Designing a minibinder for a Deinococcus cupin protein

The target is a quercetin dioxygenase-like cupin family protein from Deinococcus, possibly a single domain of it. The site combines a histidine-rich loop, neighboring strands and a partly helical tail.

Target sequence: MKAVVRNWKDVPAEEPAPGVTRKYVHGEQAMVAQFELGGGSVVLWHEHPHEQISVIVSGRLRFEFGSPDAPDIMEAAAGDTVVIPGGLPHRVTVLEGARVLDVFAPPREDWTLARVEATDAG

Starting minibinder, 93 residues: GEEKITIEFKSIKDGKLVIPKLTLVNPDDKNAFIEVITDIYEKDENGNYILKRREPYKGYIVPEDREKFQPLIEAFKKKDKEKVIKYFLLQIF

The predicted pose of the binder on its target:
């Protein structure tokens, strides 16, 4: 793999949900995603094996961790960094519209499914 | 017993074969969830695909969020592959 320079303006945008814009770049071992999240957006309860580090650039978010029945709840705002171990269930509520940089290790191969052709069924 | 609806997808790109298998489990239960097992294969020097990584993912359909999952649940029940992948991507972060 050769070194490359990317600017977010040149990265294709995805809209995984209304009010949510996602762009990402990755190497072999790590991925960085930039999210633009509208106030009131919710990232529903989920877990993935990838370690995640969320850097809050702007806005305000509520994170819930662990168990939906008895979550650990934390708020994060500009300047905060949130470390989410691989396999930890979490849910995120956007309290004020936010820009977030998410780092994943290893890269999220499941996101590349957005580019999967629907004609390839088993 | 446990009710499961499974849909498999396949992608071949840049020497990688990616097989995501999406399963909706117990769609009418308060403990419903979506499990995705993504197998990633890479081509070796002989042209054979070798499994390099398996990525599990689990999305919880808790009662308070169920309405937001309804389009995806209905797509699974209809086995509408295009809508399943479309709406699944709306839920995956």
């Amino acid at each position: 793999m050769k070194a490359v320079v990317r600017n977010w303006k040149d990265v294709p945008a995805e809209e995984p949900a209304p009010g949510v814009t996602r762009k990402y770049v990755h190497g072999e071992q790590a991925m960085v995603a930039q999210f633009e999240l509208g106030g009131g957006s919710v990232v529903l309860w989920h877990e993935h094996p990838h370690e995640q580090i969320s850097v809050i650039v702007s806005g305000r978010l509520r994170f819930e961790f662990g168990s939906p029945d008895a979550p650990d709840i934390m708020e994060a705002a500009a300047g905060d960094t949130v470390v989410i171990p691989g396999g930890l269930p979490h849910r995120v509520t956007v309290l004020e519209g936010a820009r977030v940089l998410d780092v994943f290790a290893p890269p999220r191969e499941d996101w590349t499914l957005a580019r999967v052709e629907a004609t390839d069924a088993g | 017993g446990e009710e499961k609806i499974t849909i498999e997808f396949k992608s071949i790109k840049d020497g990688k074969l990616v097989i995501p298998k999406l399963t909706l489990v117990n769609p009418d239960d308060k403990n419903a969830f979506i499990e995705v097992i993504t197998d990633i294969y890479e081509k070796d020097e002989n042209g054979n695909y070798i499994l390099k990584r398996r990525e599990p993912y689990k999305g919880y359909i808790v009662p308070e969020d169920r309405e937001k999952f309804q389009p995806l649940i209905e797509a699974f029940k209809k086995k509408d592959k295009e809508k399943v992948i479309k709406y699944f991507l709306l839920q995956i972060f």

At the outset, the binder's fifth strand pairs with the backbone of target W45 and E47, its first helix meets target L44 and R91, and its second helix lies against the tail. All structures and outcomes here are computed predictions, with no experimental check. Each candidate is compared with the parent sequence, the best design up to that point.

What do K16R in the binder's third strand, F69L in its first helix and L90E in its second helix do together?

Result: They are predicted to strengthen binding, and this candidate becomes the parent sequence. R16 keeps the salt bridge to target E109, and L69 rests against target L44 as phenylalanine does. Position 90, previously without a lasting contact, now grazes target P16 and A17. No single replacement can be credited.

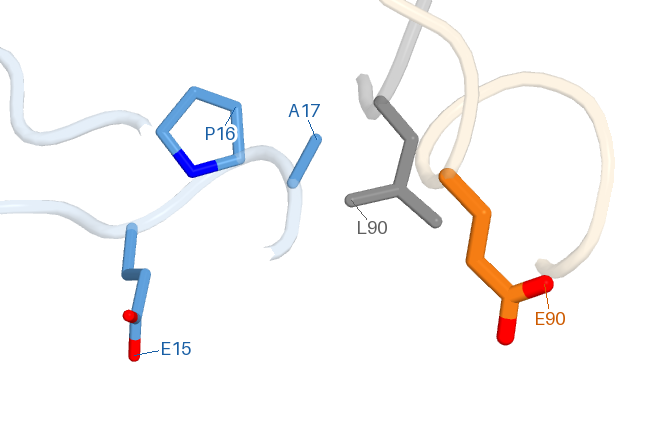
L90E beside target E15, P16 and A17, with the old side chain gray, the new one orange and target residues blue. Throughout, dashed lines are the polar contacts of just the one model drawn; the discussion ignores those that don't recur across predictions.

How does the binder respond to K10E in a loop, S11K in the second strand and R16K?

Result: Predicted binding is about the same, so the parent sequence stays. Position 11 exchanges contact with target V116 for a salt bridge to D120 and a hydrogen bond to the R115 backbone. Position 10 leaves target T119, and K16 loses the bridge to target E109. Gains and losses may cancel.

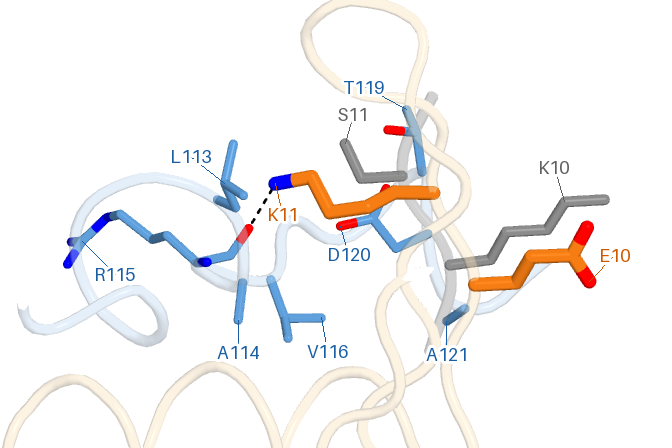
S11K and K10E near target R115, V116, T119 and D120.

What if K10E comes with Y57S in the fifth strand and E90Q?

Result: The predicted effect is neutral, and nothing is carried forward. E10 adds a backbone hydrogen bond with target E117, while the small S57 keeps target H48 but loses the tyrosine's contact with H46. Q90 remains as peripheral as the glutamate.

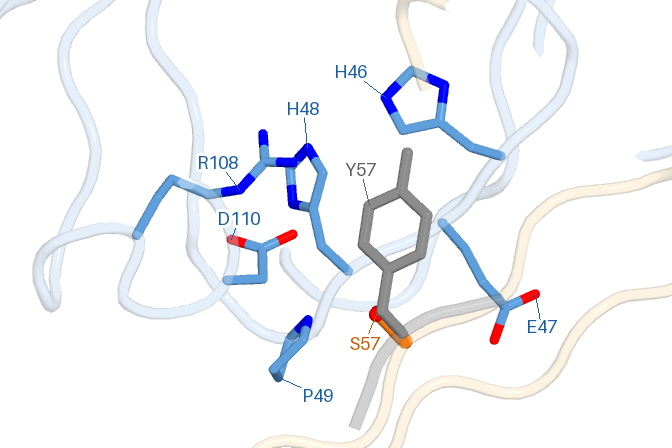
Y57S beside target H46, H48 and D110.

How do E55Y in the fifth strand and V62Y in the following loop fare?

Result: The pair is predicted to weaken binding and is dropped. Binder E55 hydrogen bonds to target H50 and the backbone of E109 and D110. Tyrosine still touches H50, but hydrogen bonds only to E109. Since Y62 keeps the valine's contacts with target W45 and P68, the disrupted polar network is the likelier cause.

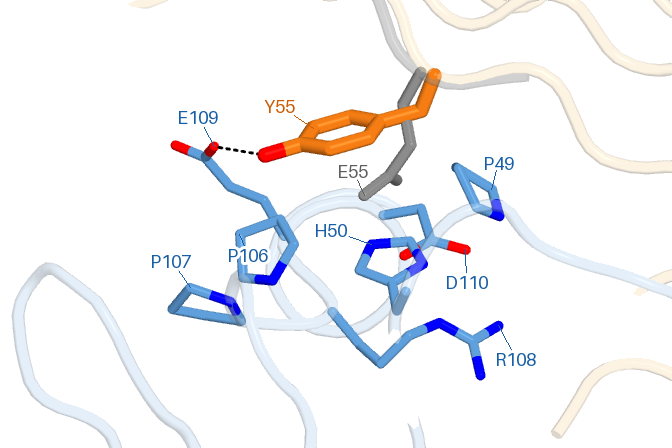
E55Y among target H50, E109 and D110.

What follows from K10H, Y57E and, at the binder's C-terminus, F93Y?

Result: The calculation shows no clear preference, and the parent sequence stands. H10 gains a backbone hydrogen bond with target E117, and Y93 adds contact with target W45. E57 leaves target H46 and approaches the like-charged D110, which may offset those additions.

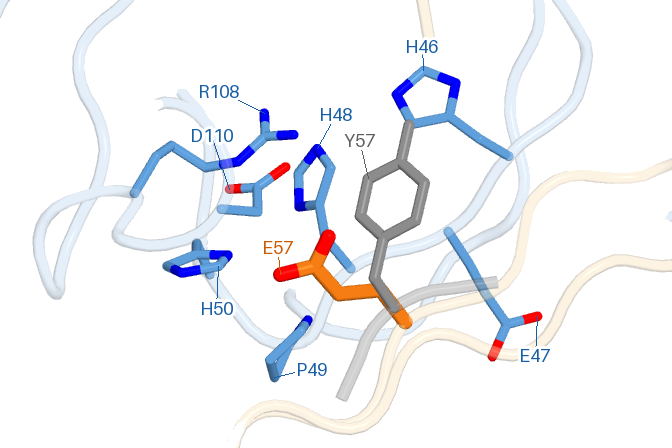
Y57E near target H46, H48 and D110.

What happens with the charge reversal E55K and the terminal-loop replacement I92V?

Result: The predicted effect is negative, so neither is kept. K55 forms a salt bridge with target E109, but the glutamate's hydrogen bonds disappear, as does binder R16's bridge to E109. V92 retains most of the isoleucine's contacts. Matching the target's charge at position 55 seems a poor substitute for those hydrogen bonds, although the two replacements are not separated.

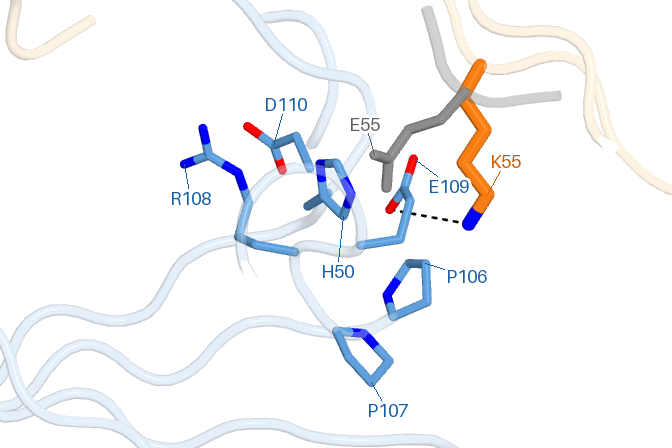
E55K beside target H50, E109 and D110.

What does L89K in the second helix do alone?

Result: Predicted binding is essentially unchanged, and leucine stays. Leucine lies against target L113 and A114, whereas lysine gives up L113 and hydrogen bonds to the backbone of A114 and V116. This looks like an even trade of nonpolar contact for polar contact.

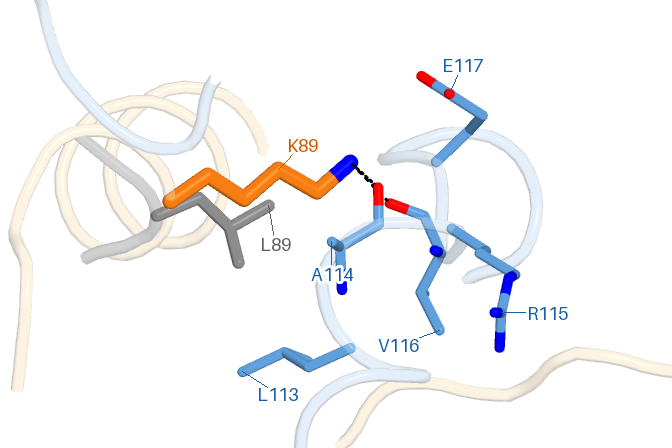
L89K alongside target L113, A114 and V116.

How does I92F alone compare?

Result: It is favored by the calculation and enters the parent sequence. Isoleucine touches target A17, V20 and V43 and pairs with the L44 backbone, while phenylalanine settles against L44 and H46. Binder F9 and L22 also gain contact with target L113, though binder E64 loses its salt bridge to target R91. The larger ring may help seat the binder differently.

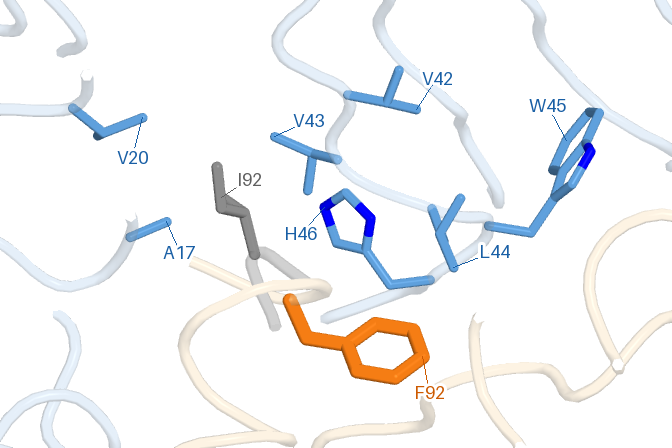
I92F among target V20, V43, L44 and H46.

What comes of combining K10E and R16K with Y60I in the fifth strand?

Result: The combination is disfavored by the calculation and set aside. I60 preserves the backbone pairing with target W45 but loses the tyrosine's packing and hydrogen bond with target E47. K16 still bridges to target E109 and position 10 remains marginal, so suspicion falls mainly on losing the tyrosine's ring and hydroxyl.

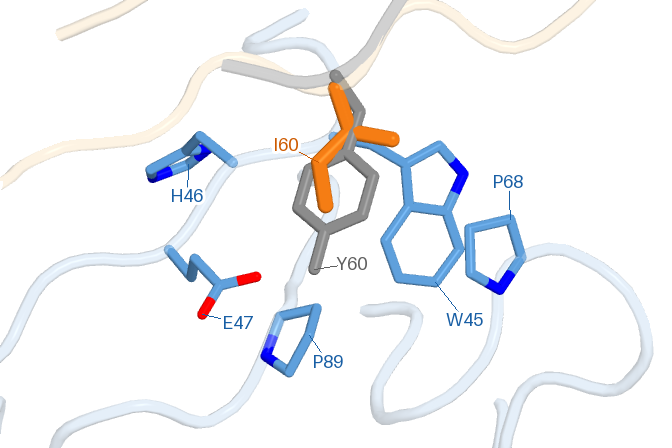
Y60I beside target W45, H46, E47 and P89.

What is the effect of S11K by itself?

Result: It is predicted to weaken binding, and serine stays. Lysine makes fuller contact with target V116, but the D120 salt bridge of the earlier K11 candidate does not appear. Binder F9, T38 and E55 lose contact with target L113, E109 and R108, respectively, suggesting that the cost lies elsewhere in the interface.

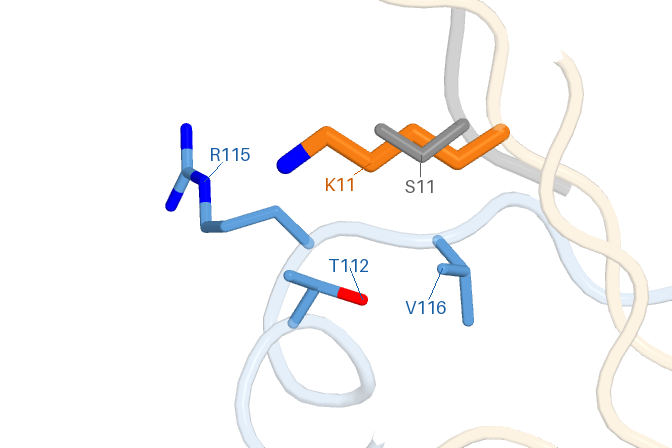
S11K near target T112, R115 and V116.

How does the design fare with G59L in the fifth strand and I85L in the second helix?

Result: The predicted effect is positive, and both join the parent sequence. L85 turns glancing contacts with target L113 and V116 into proper packing, plausibly because leucine's shape suits this nonpolar patch. L59 only skims target L44, W45 and H46. Binder F92 also gains a backbone hydrogen bond to target R22. Either leucine, or both, could be responsible.

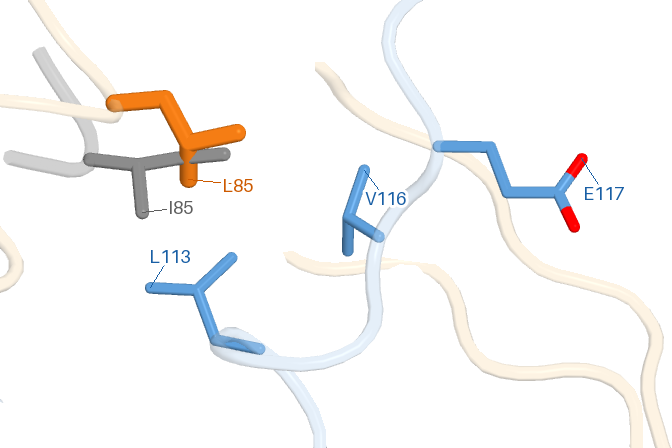
I85L facing target L113, V116 and E117.

What about F9Y in a loop, together with Y57S and Q91N in the second helix?

Result: Predicted binding hardly moves, and the parent sequence is retained. Y9 and N91 keep their predecessors' contacts with target V116 and L44, respectively. S57 again loses target H46, but binder F92 now reaches that histidine and may compensate.

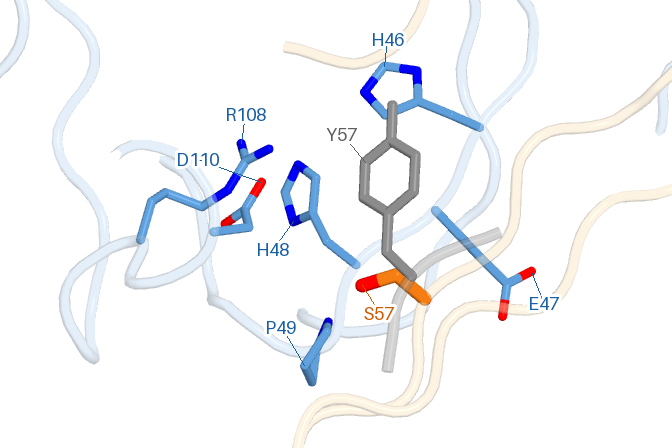
Y57S with target H46, H48 and P49.

What do I50V and P56K in the fifth strand do alongside E90F?

Result: They are predicted to weaken binding greatly and are discarded. Binder P56 sits against target P49, which lysine only brushes. F90 makes fuller contact with target P16 and A17, position 50 stays off the interface, and binder E55 loses its hydrogen bond to the target E109 backbone. A disturbed strand is possible, but these contacts do not clearly explain so large a loss.

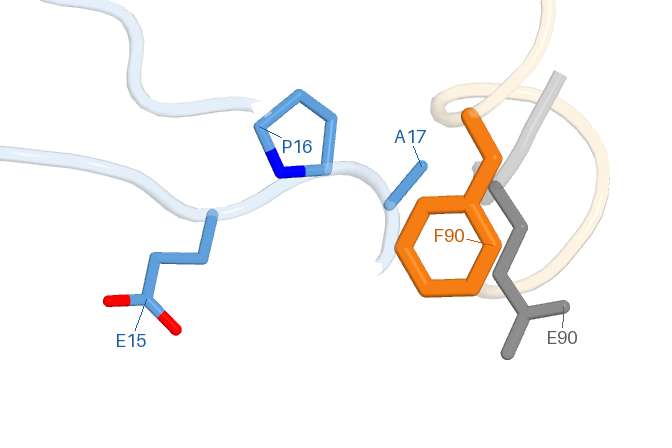
E90F next to target E15, P16 and A17.

How does a candidate with E55Y, Q91L and F92I compare?

Result: It is disfavored by the calculation and goes no further. Y55 again lacks the hydrogen bonds to target H50 and the D110 backbone. In this parent sequence, F92 nestles against target D110, W111 and L113, and isoleucine makes only faint contacts in its place. L91 still meets target L44. The losses at 55 and 92 agree with earlier results, though their shares are unknown.

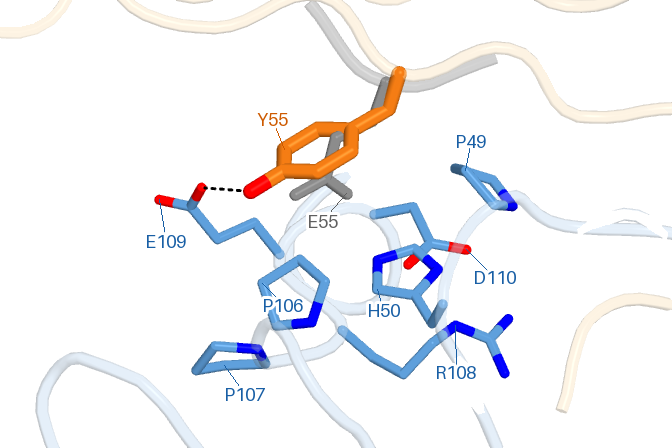
E55Y near target H50, R108, E109 and D110.

What if P20I in the third strand accompanies P56K and Y57S?

Result: The predicted effect is neutral, leaving the parent sequence in place. I20 keeps target L113 and adds D110, while K56 loosens contact with target P49 and S57 loses target H46. P56K is thus tolerated here, so it cannot simply be blamed for the earlier large loss.

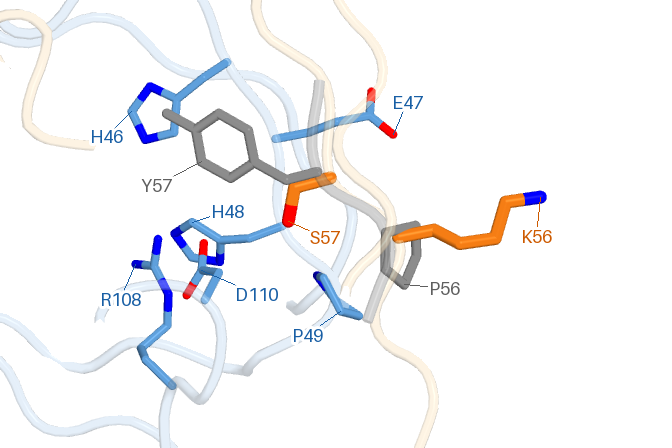
Y57S and P56K along target H46, H48 and P49.

What does Q91N do on its own?

Result: The predicted effect is strongly negative, and glutamine stays. The shorter asparagine still touches target L44 and even adds a backbone hydrogen bond to it. However, neighboring binder F92 loses its bond to target R22, and both F92 and binder T38 lose target D110. The binder's end may shift unfavorably, but this depends on context, since Q91N with F9Y and Y57S is neutral.

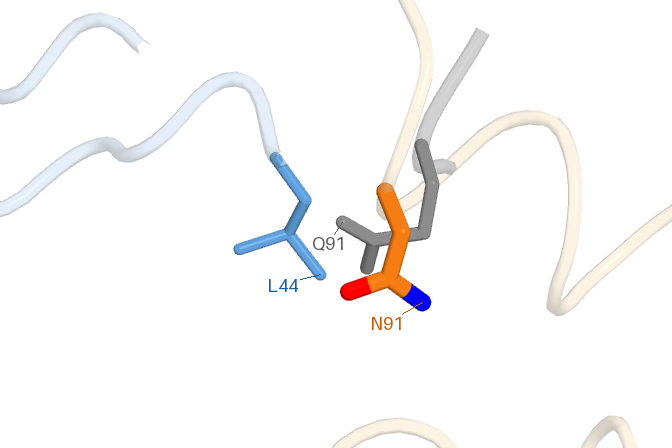
Q91N beside target L44.

How does F9Y fare by itself?

Result: Predicted binding is about the same, and the replacement is not adopted. Either ring rests on target V116, and the added hydroxyl finds no new partner on the target.

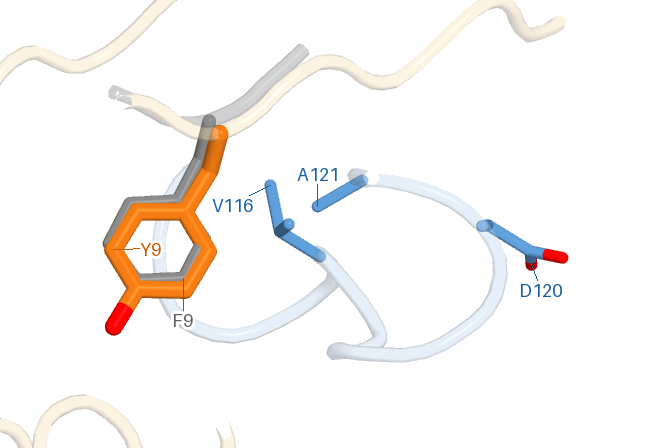
F9Y near target V116, D120 and A121.

The best design overall is the candidate that adds G59L and I85L to K16R, F69L, L90E and I92F. The calculation favors it far above the start and models its interface with confidence.

Final sequence: GEEKITIEFKSIKDGRLVIPKLTLVNPDDKNAFIEVITDIYEKDENGNYILKRREPYKLYIVPEDREKLQPLIEAFKKKDKEKVLKYFLEQFF

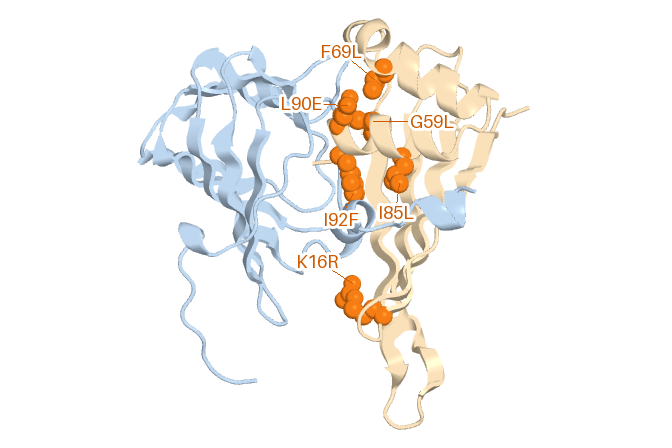
The final complex, with the target pale blue, the binder pale orange and side chains that differ from the start as orange spheres.

What does this target want from a binder? The predictions favor a strand running along the histidine-rich loop, with binder K58 and Y60 pairing with the backbone of target E47 and W45. On that strand, they favor tyrosine at 60, which also hydrogen bonds to target E47, and glutamate at 55, which engages target H50 and the backbone of E109 and D110. Binder R16 and R53 supply positive charge for target E109, while binder E64 and D65 supply negative charge for target R91.

Nonpolar side chains carry much of the rest. Binder L85, F88 and L89 gather around target L113, binder L69 meets target L44, and binder F93 sits against target V20, F35 and V43. Phenylalanine over isoleucine at 92 is the one predicted gain traced to a single replacement.

The predictions argue against S11K or Q91N alone. Less directly, because these occur only in combinations, they argue against tyrosine or lysine at 55, isoleucine at 60, and the grouping of I50V, P56K and E90F. Binder positions 9 and 89 tolerate the replacements tried, as 10 and 57 can in combination, without predicted gain. An added salt bridge or hydrogen bond appears to offer little when it costs contacts already in place.